Biochemist: The target is a bacterial glutaredoxin: MTDKVIIYTSPGCPDCAAVKNWLKKNNIQYTEIDITANSNADEAYKKFGVRIAPITVIDDKFFYGTFKDQKPNLEKIFKKS

The starting nanobody, numbered sequentially rather than by an antibody scheme: QVQLVESGGGLVQAGGSLRLSCAASGFLDGILRLAWYRQAPGKEREWVAAIFLDDGSLRYADSVKGRFTISRDNAKNTVYLQMNSLKPEDTAVYYCNVVQQKSPSLAIFYWGQGTQVTVSA

Structural biologist: All structures and binding changes here are computed predictions, unconfirmed by measurement.

Biochemist: How does R33Y affect the favourability of binding?

Structural biologist: Predicted favourability drops sharply, with no reliable pose. The binder's Arg33, in CDR1, hydrogen-bonds to the backbone of target Lys46 and Lys47 and rests against Lys47. Tyrosine probably cannot replace an arginine's spread of hydrogen-bond donors.

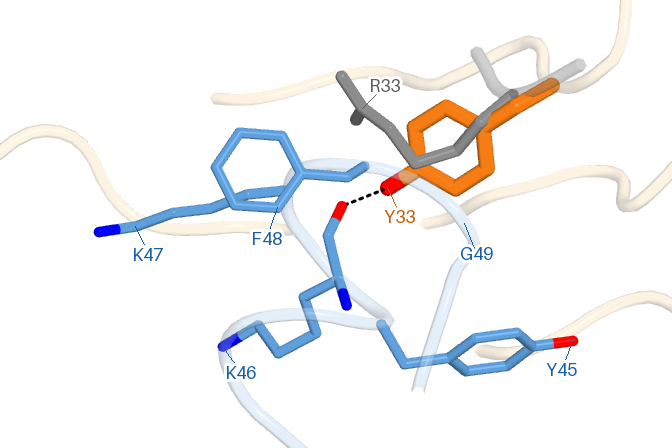
R33Y near target Lys46 and Lys47, with the old side chain gray, the new one orange and target residues blue. These views use one predicted model apiece and draw its polar contacts as dashes; the text counts only contacts that most of the models share.

Biochemist: Does L106E compromise recognition of the target?

Structural biologist: No, predicted recognition is about the same, so the baseline, our best design so far, stays. Leu106 in CDR3 lies against target Lys61 and Phe63. Glutamate keeps Phe63, reaches Asn73 and forms a salt bridge with Lys61, perhaps just repaying the cost of sheltering a charge from water.

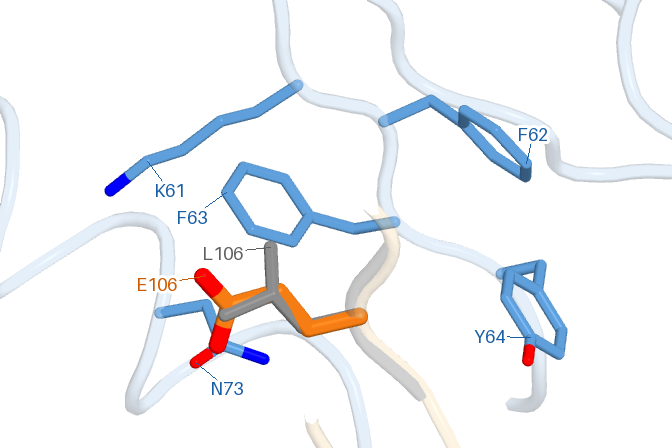
L106E with target Lys61, Phe63 and Asn73.

Biochemist: Is binding diminished in the R59A variant?

Structural biologist: Yes, in the prediction. Arg59 in CDR2 forms a salt bridge with target Asp42 and leans on Tyr45, although it sits near the like-charged Arg51. Alanine makes no lasting contact, and the binder's Phe52 loses touch with target Gly49. Arginine's contacts apparently outweigh any repulsion.

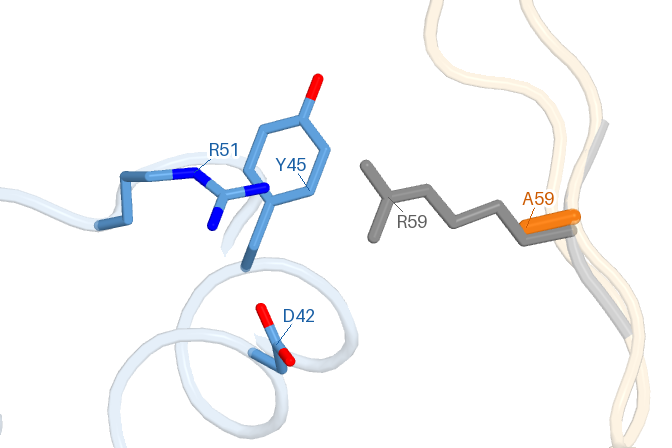
R59A with target Asp42, Tyr45 and Arg51.

Biochemist: Is binding lower or higher after F52W?

Structural biologist: Much lower, by prediction, and the binder cannot be placed with confidence. Phe52 in CDR2 nestles against target Tyr45, Lys46 and Gly49. Tryptophan is also aromatic, but its larger ring system may not fit there.

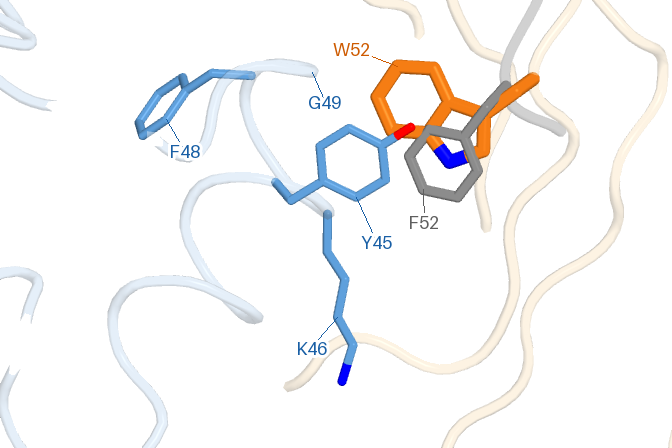
F52W with target Tyr45, Lys46 and Gly49.

Biochemist: Does F109Y strengthen or weaken the complex?

Structural biologist: It is predicted to weaken it greatly, leaving no dependable model. Phe109 in CDR3 contacts target Phe48, Asp60 and Phe62, and pairs its backbone with that of Asp60. Tyrosine adds only a hydroxyl, so this largely aromatic site seems poorly suited to a polar group.

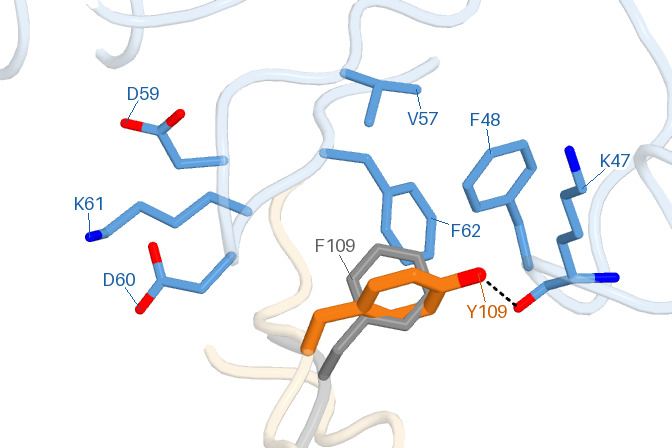
F109Y with target Phe48, Asp60 and Phe62.

Biochemist: What does S105V do to the favourability of binding?

Structural biologist: It goes down in the prediction. Ser105 in CDR3 hydrogen-bonds to target Asn73 and the Asp69 backbone, while its own backbone pairs with Tyr64. Valine keeps that pairing and touches Tyr64 and Asp69, which apparently fails to make up for losing the hydroxyl's bonds.

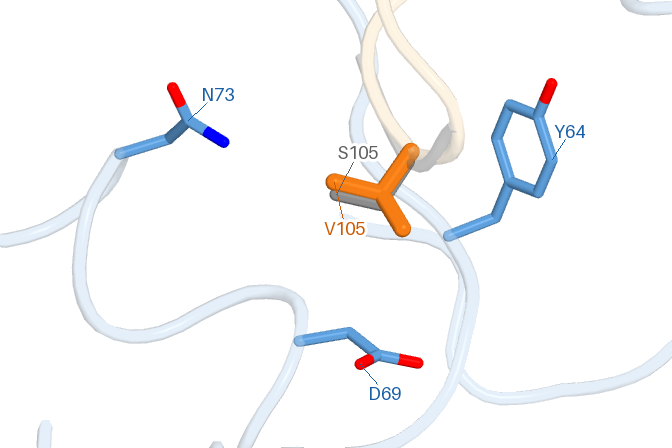
S105V with target Tyr64, Asp69 and Asn73.

Biochemist: Is recognition compromised by L32Y?

Structural biologist: Yes, predicted recognition suffers badly, and no convincing pose emerges. Leu32 in CDR1 only grazes target Phe48 and Tyr64, so its contacts hardly explain this. Its shape may help support the binding loops.

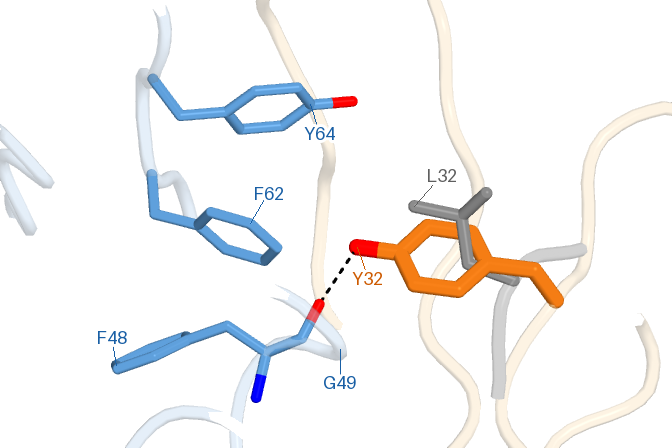
L32Y with target Phe48, Phe62 and Tyr64.

Biochemist: Does the R59V variant show diminished binding?

Structural biologist: Yes, expected binding is greatly diminished, with no settled placement. Valine has neither the charge to pair with target Asp42 nor arginine's reach along Tyr45. The contacts leave open why it fares worse than alanine.

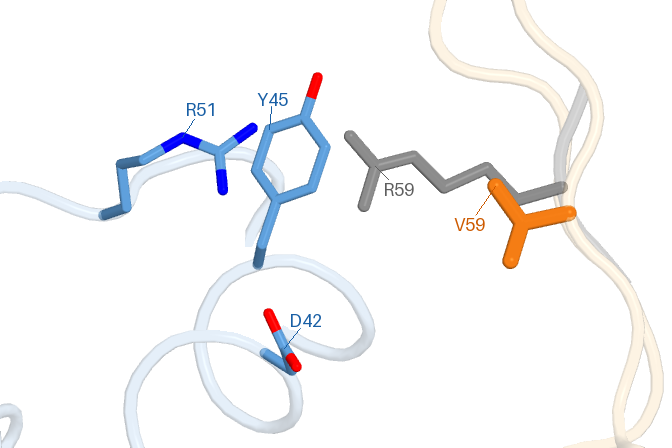
R59V with target Asp42, Tyr45 and Arg51.

Biochemist: Does binding end up lower or higher with A107K?

Structural biologist: Far lower, as computed, and the pose becomes uncertain. Ala107 in CDR3 sits against target Phe62, and their backbones hydrogen-bond as neighbouring strands do. Such a close approach probably leaves little room for a long, charged side chain.

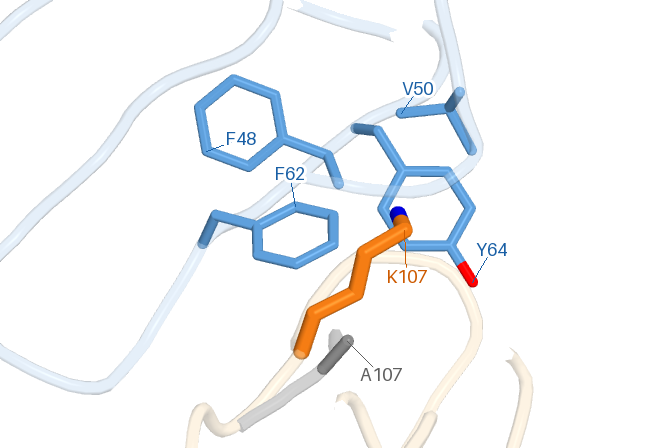
A107K laid onto the earlier design's pose, with target Phe48, Phe62 and Tyr64.

Biochemist: Is the complex stronger or weaker with L32V?

Structural biologist: Much weaker in the prediction, with no trustworthy pose. Both a larger and a smaller residue have now fared badly here. Since leucine scarcely meets target Phe48 and Tyr64, a role in shaping the binder is plausible, though unproven.

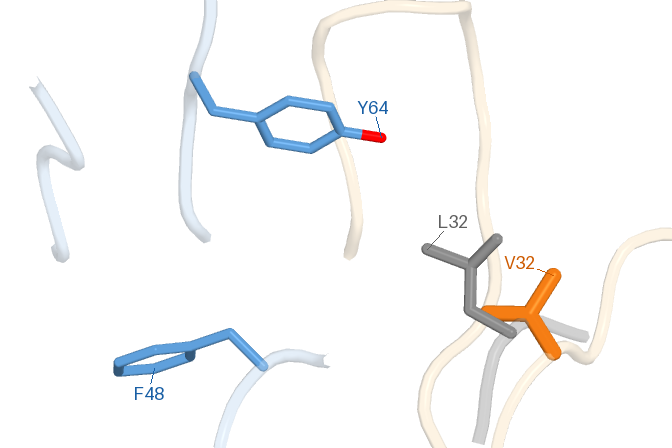
L32V with target Phe48 and Tyr64.

Biochemist: How favourable is binding after F109H?

Structural biologist: Far less favourable, by prediction, and the complex cannot be modelled reliably. Histidine keeps a flat ring but is smaller and more polar. As with tyrosine, that likely suits target Phe48 and Phe62 less well than a purely hydrophobic ring.

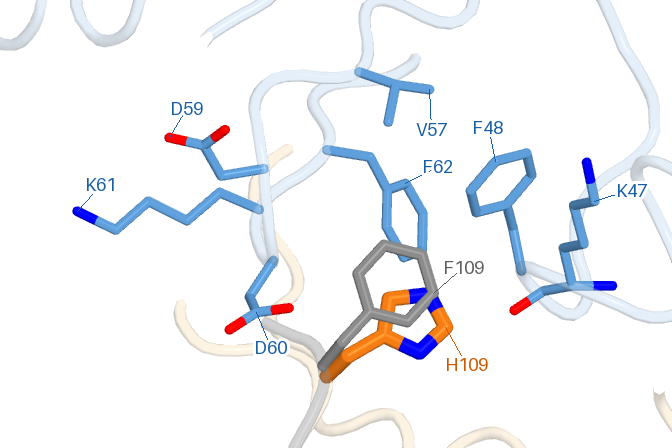
F109H with target Phe48, Asp60 and Phe62.

Biochemist: Does R59W compromise recognition?

Structural biologist: Yes, severely in the prediction, which finds no firm pose. Tryptophan could in principle cover target Tyr45, but it cannot form a salt bridge with Asp42. Small, branched and bulky replacements all fall short, suggesting that arginine's charge and reach matter.

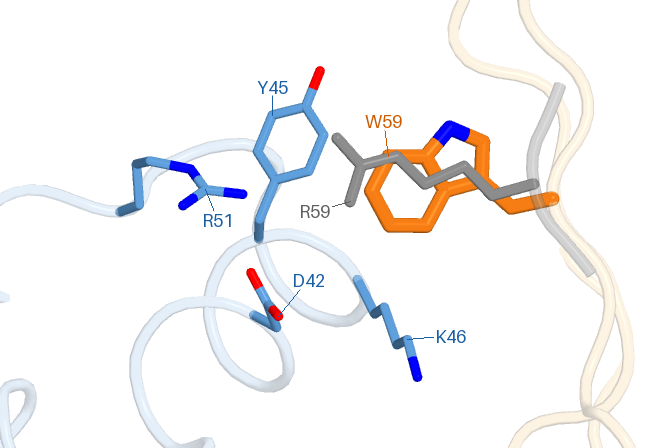
R59W with target Asp42, Tyr45 and Arg51.

Biochemist: Is binding diminished with S105L?

Structural biologist: Yes, computed binding falls steeply, and the binder's position is left in doubt. Leucine, like valine, lacks the hydroxyl that bonds to target Asp69 and Asn73, and presumably offers too little in exchange. Why its penalty is larger is unclear.

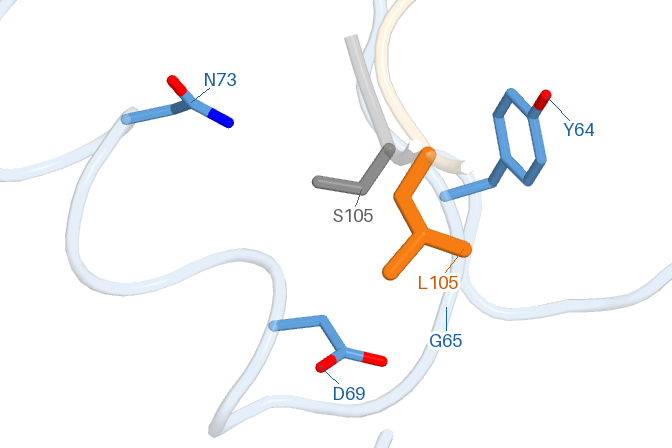
S105L with target Tyr64, Asp69 and Asn73.

Biochemist: And is it lower or higher after S105R?

Structural biologist: Lower, as modelled. Arginine keeps the backbone pairing with target Tyr64, lies against that residue and gains a salt bridge with Asp69. However, serine's bonds to Asn73 and the Asp69 backbone go, as does the bond from binder Gln101 to Tyr64. The new charge pair apparently cannot cover those losses.

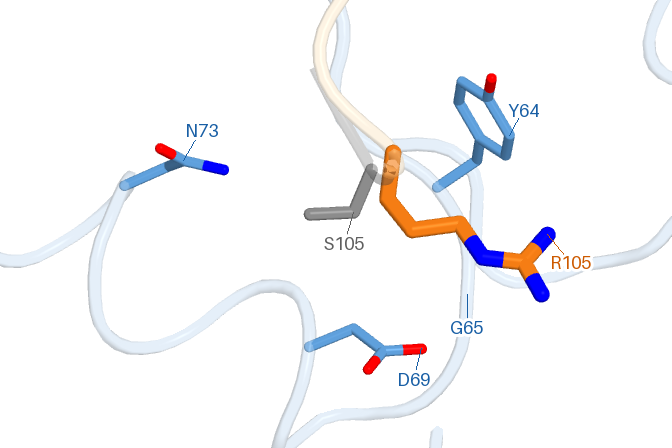
S105R with target Tyr64, Asp69 and Asn73.

Biochemist: Does D55E strengthen or weaken the complex?

Structural biologist: It is predicted to strengthen it, and this variant becomes the baseline. Asp55 in CDR2 has no stable contact with the target. Glutamate, one methylene longer, hydrogen-bonds to target Tyr45 and forms a salt bridge with Arg51, while binder Asp54 comes to rest on Tyr45. The charge is unchanged, so reach is the likely difference.

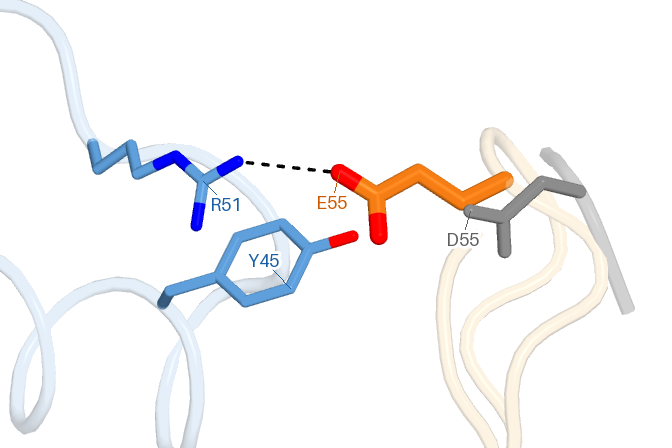
D55E with target Tyr45 and Arg51.

Biochemist: On that baseline, how does L106K affect the favourability of binding?

Structural biologist: Predicted favourability goes down a long way. Lysine touches target Lys61 and Phe63 as leucine does, but binder Ser105 loses its bond to Asn73, and binder Asp54 slips off Tyr45. Glutamate is tolerated here, so repulsion from Lys61 is a plausible cause.

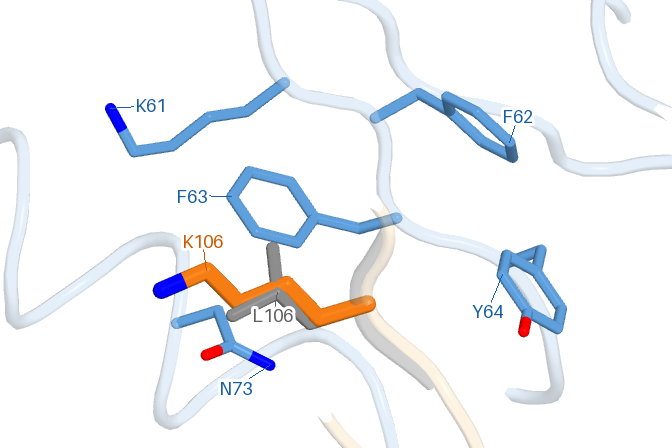
L106K with target Lys61, Phe63 and Asn73.

Biochemist: Does L106M compromise recognition?

Structural biologist: No, predicted recognition improves, and the swap joins D55E in the baseline. Methionine keeps target Phe63 and trades Lys61 for Asn73. Binder Ile108 gains contact with target Asp60, though binder Asp54 leaves Tyr45. A flexible, unbranched hydrophobic chain may follow this surface better than leucine.

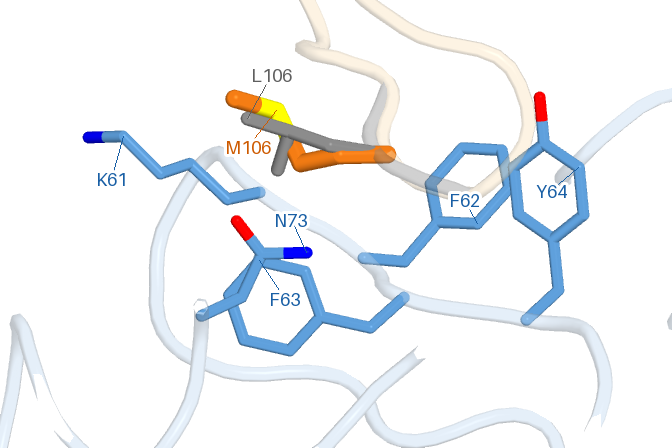
L106M with target Lys61, Phe63 and Asn73.

Biochemist: With those swaps in place, is binding diminished by F109H?

Structural biologist: Yes, greatly, according to the prediction. This time histidine has a pose, retaining the contacts with target Phe48, Asp60 and Phe62 and the backbone pairing with Asp60. It even adds a hydrogen bond to the Lys47 backbone. The contacts alone don't explain the drop, but burying a polar ring may cost more than that bond returns.

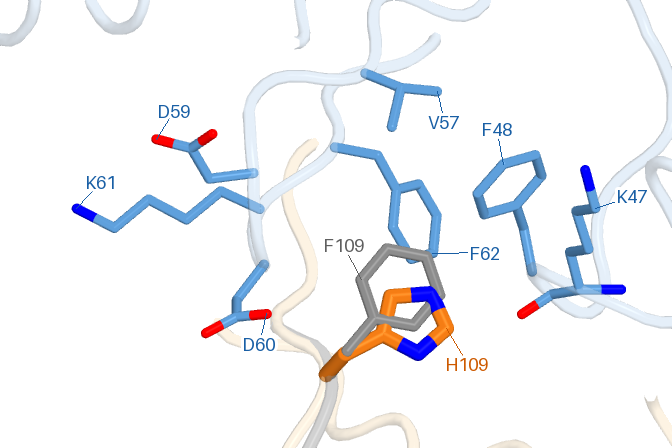
F109H with target Lys47, Phe48, Asp60 and Phe62.

Biochemist: Is binding lower or higher after S105W?

Structural biologist: Higher, by prediction, so the swap is kept. In this baseline, Ser105 bonds to the target's Asp69 backbone but no longer to Asn73. Tryptophan gives up the Asp69 bond, keeps the backbone pairing with Tyr64 and spreads across Tyr64, Gly65 and Asp69. The backbone of binder Pro104 picks up Asn73, while binder Ile108 loses Asp60. A broad, flat ring may cover this patch better than valine, leucine or arginine, although those were tried on an earlier baseline.

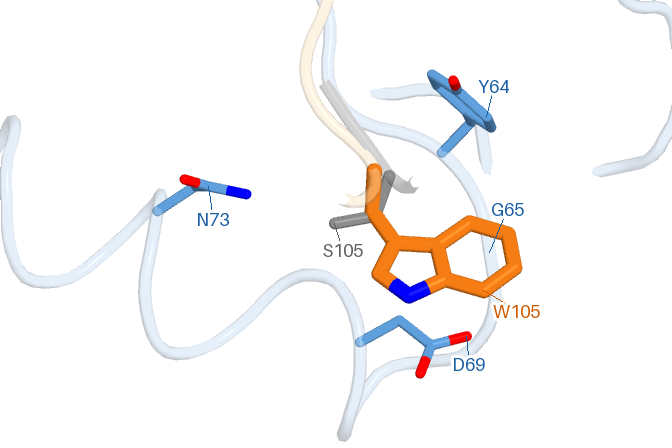
S105W with target Tyr64, Gly65, Asp69 and Asn73.

Biochemist: Which design comes out best overall?

Structural biologist: D55E/L106M/S105W, which has a confidently modelled interface and is predicted to bind far better than the start. Its sequence is: QVQLVESGGGLVQAGGSLRLSCAASGFLDGILRLAWYRQAPGKEREWVAAIFLDEGSLRYADSVKGRFTISRDNAKNTVYLQMNSLKPEDTAVYYCNVVQQKSPWMAIFYWGQGTQVTVSA

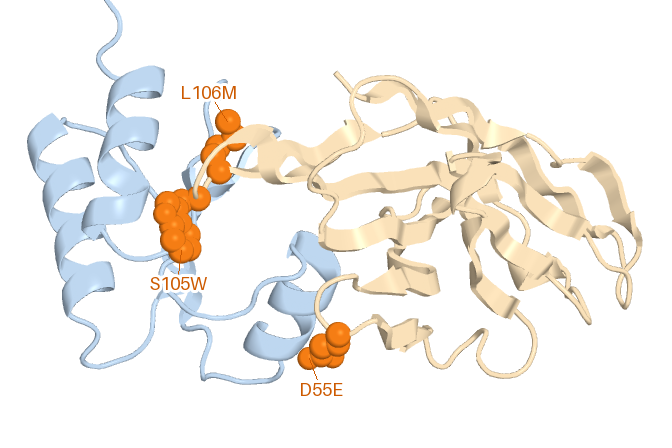
The final complex, with the target pale blue, the binder pale orange and the side chains that differ from the start as orange spheres.

Biochemist: What does this target want from a binder?

Structural biologist: The predictions favour a CDR3 running alongside the target, with the backbones of binder residues 105, 107 and 109 bonded to Tyr64, Phe62 and Asp60 respectively. Along that stretch they prefer a broad tryptophan at 105, a flexible methionine at 106, a small alanine at 107, and phenylalanine at 109 against target Phe48 and Phe62.

Around the target's helix at Asp42 to Lys47, they favour binder Arg33 bonding to the backbone, Phe52 fitting against Tyr45 and Lys46, and Arg59 pairing with Asp42. Position 55 does better with an acid long enough to reach target Arg51. Binder Leu32 is best retained despite its slight contact.

They argue against polar rings at 109, lysine at 106 or 107, extra bulk at 52, valine, leucine or arginine at 105, and giving up the arginines at 33 and 59. A new salt bridge or hydrogen bond does not by itself raise predicted affinity, so weigh each against what the swap displaces or buries.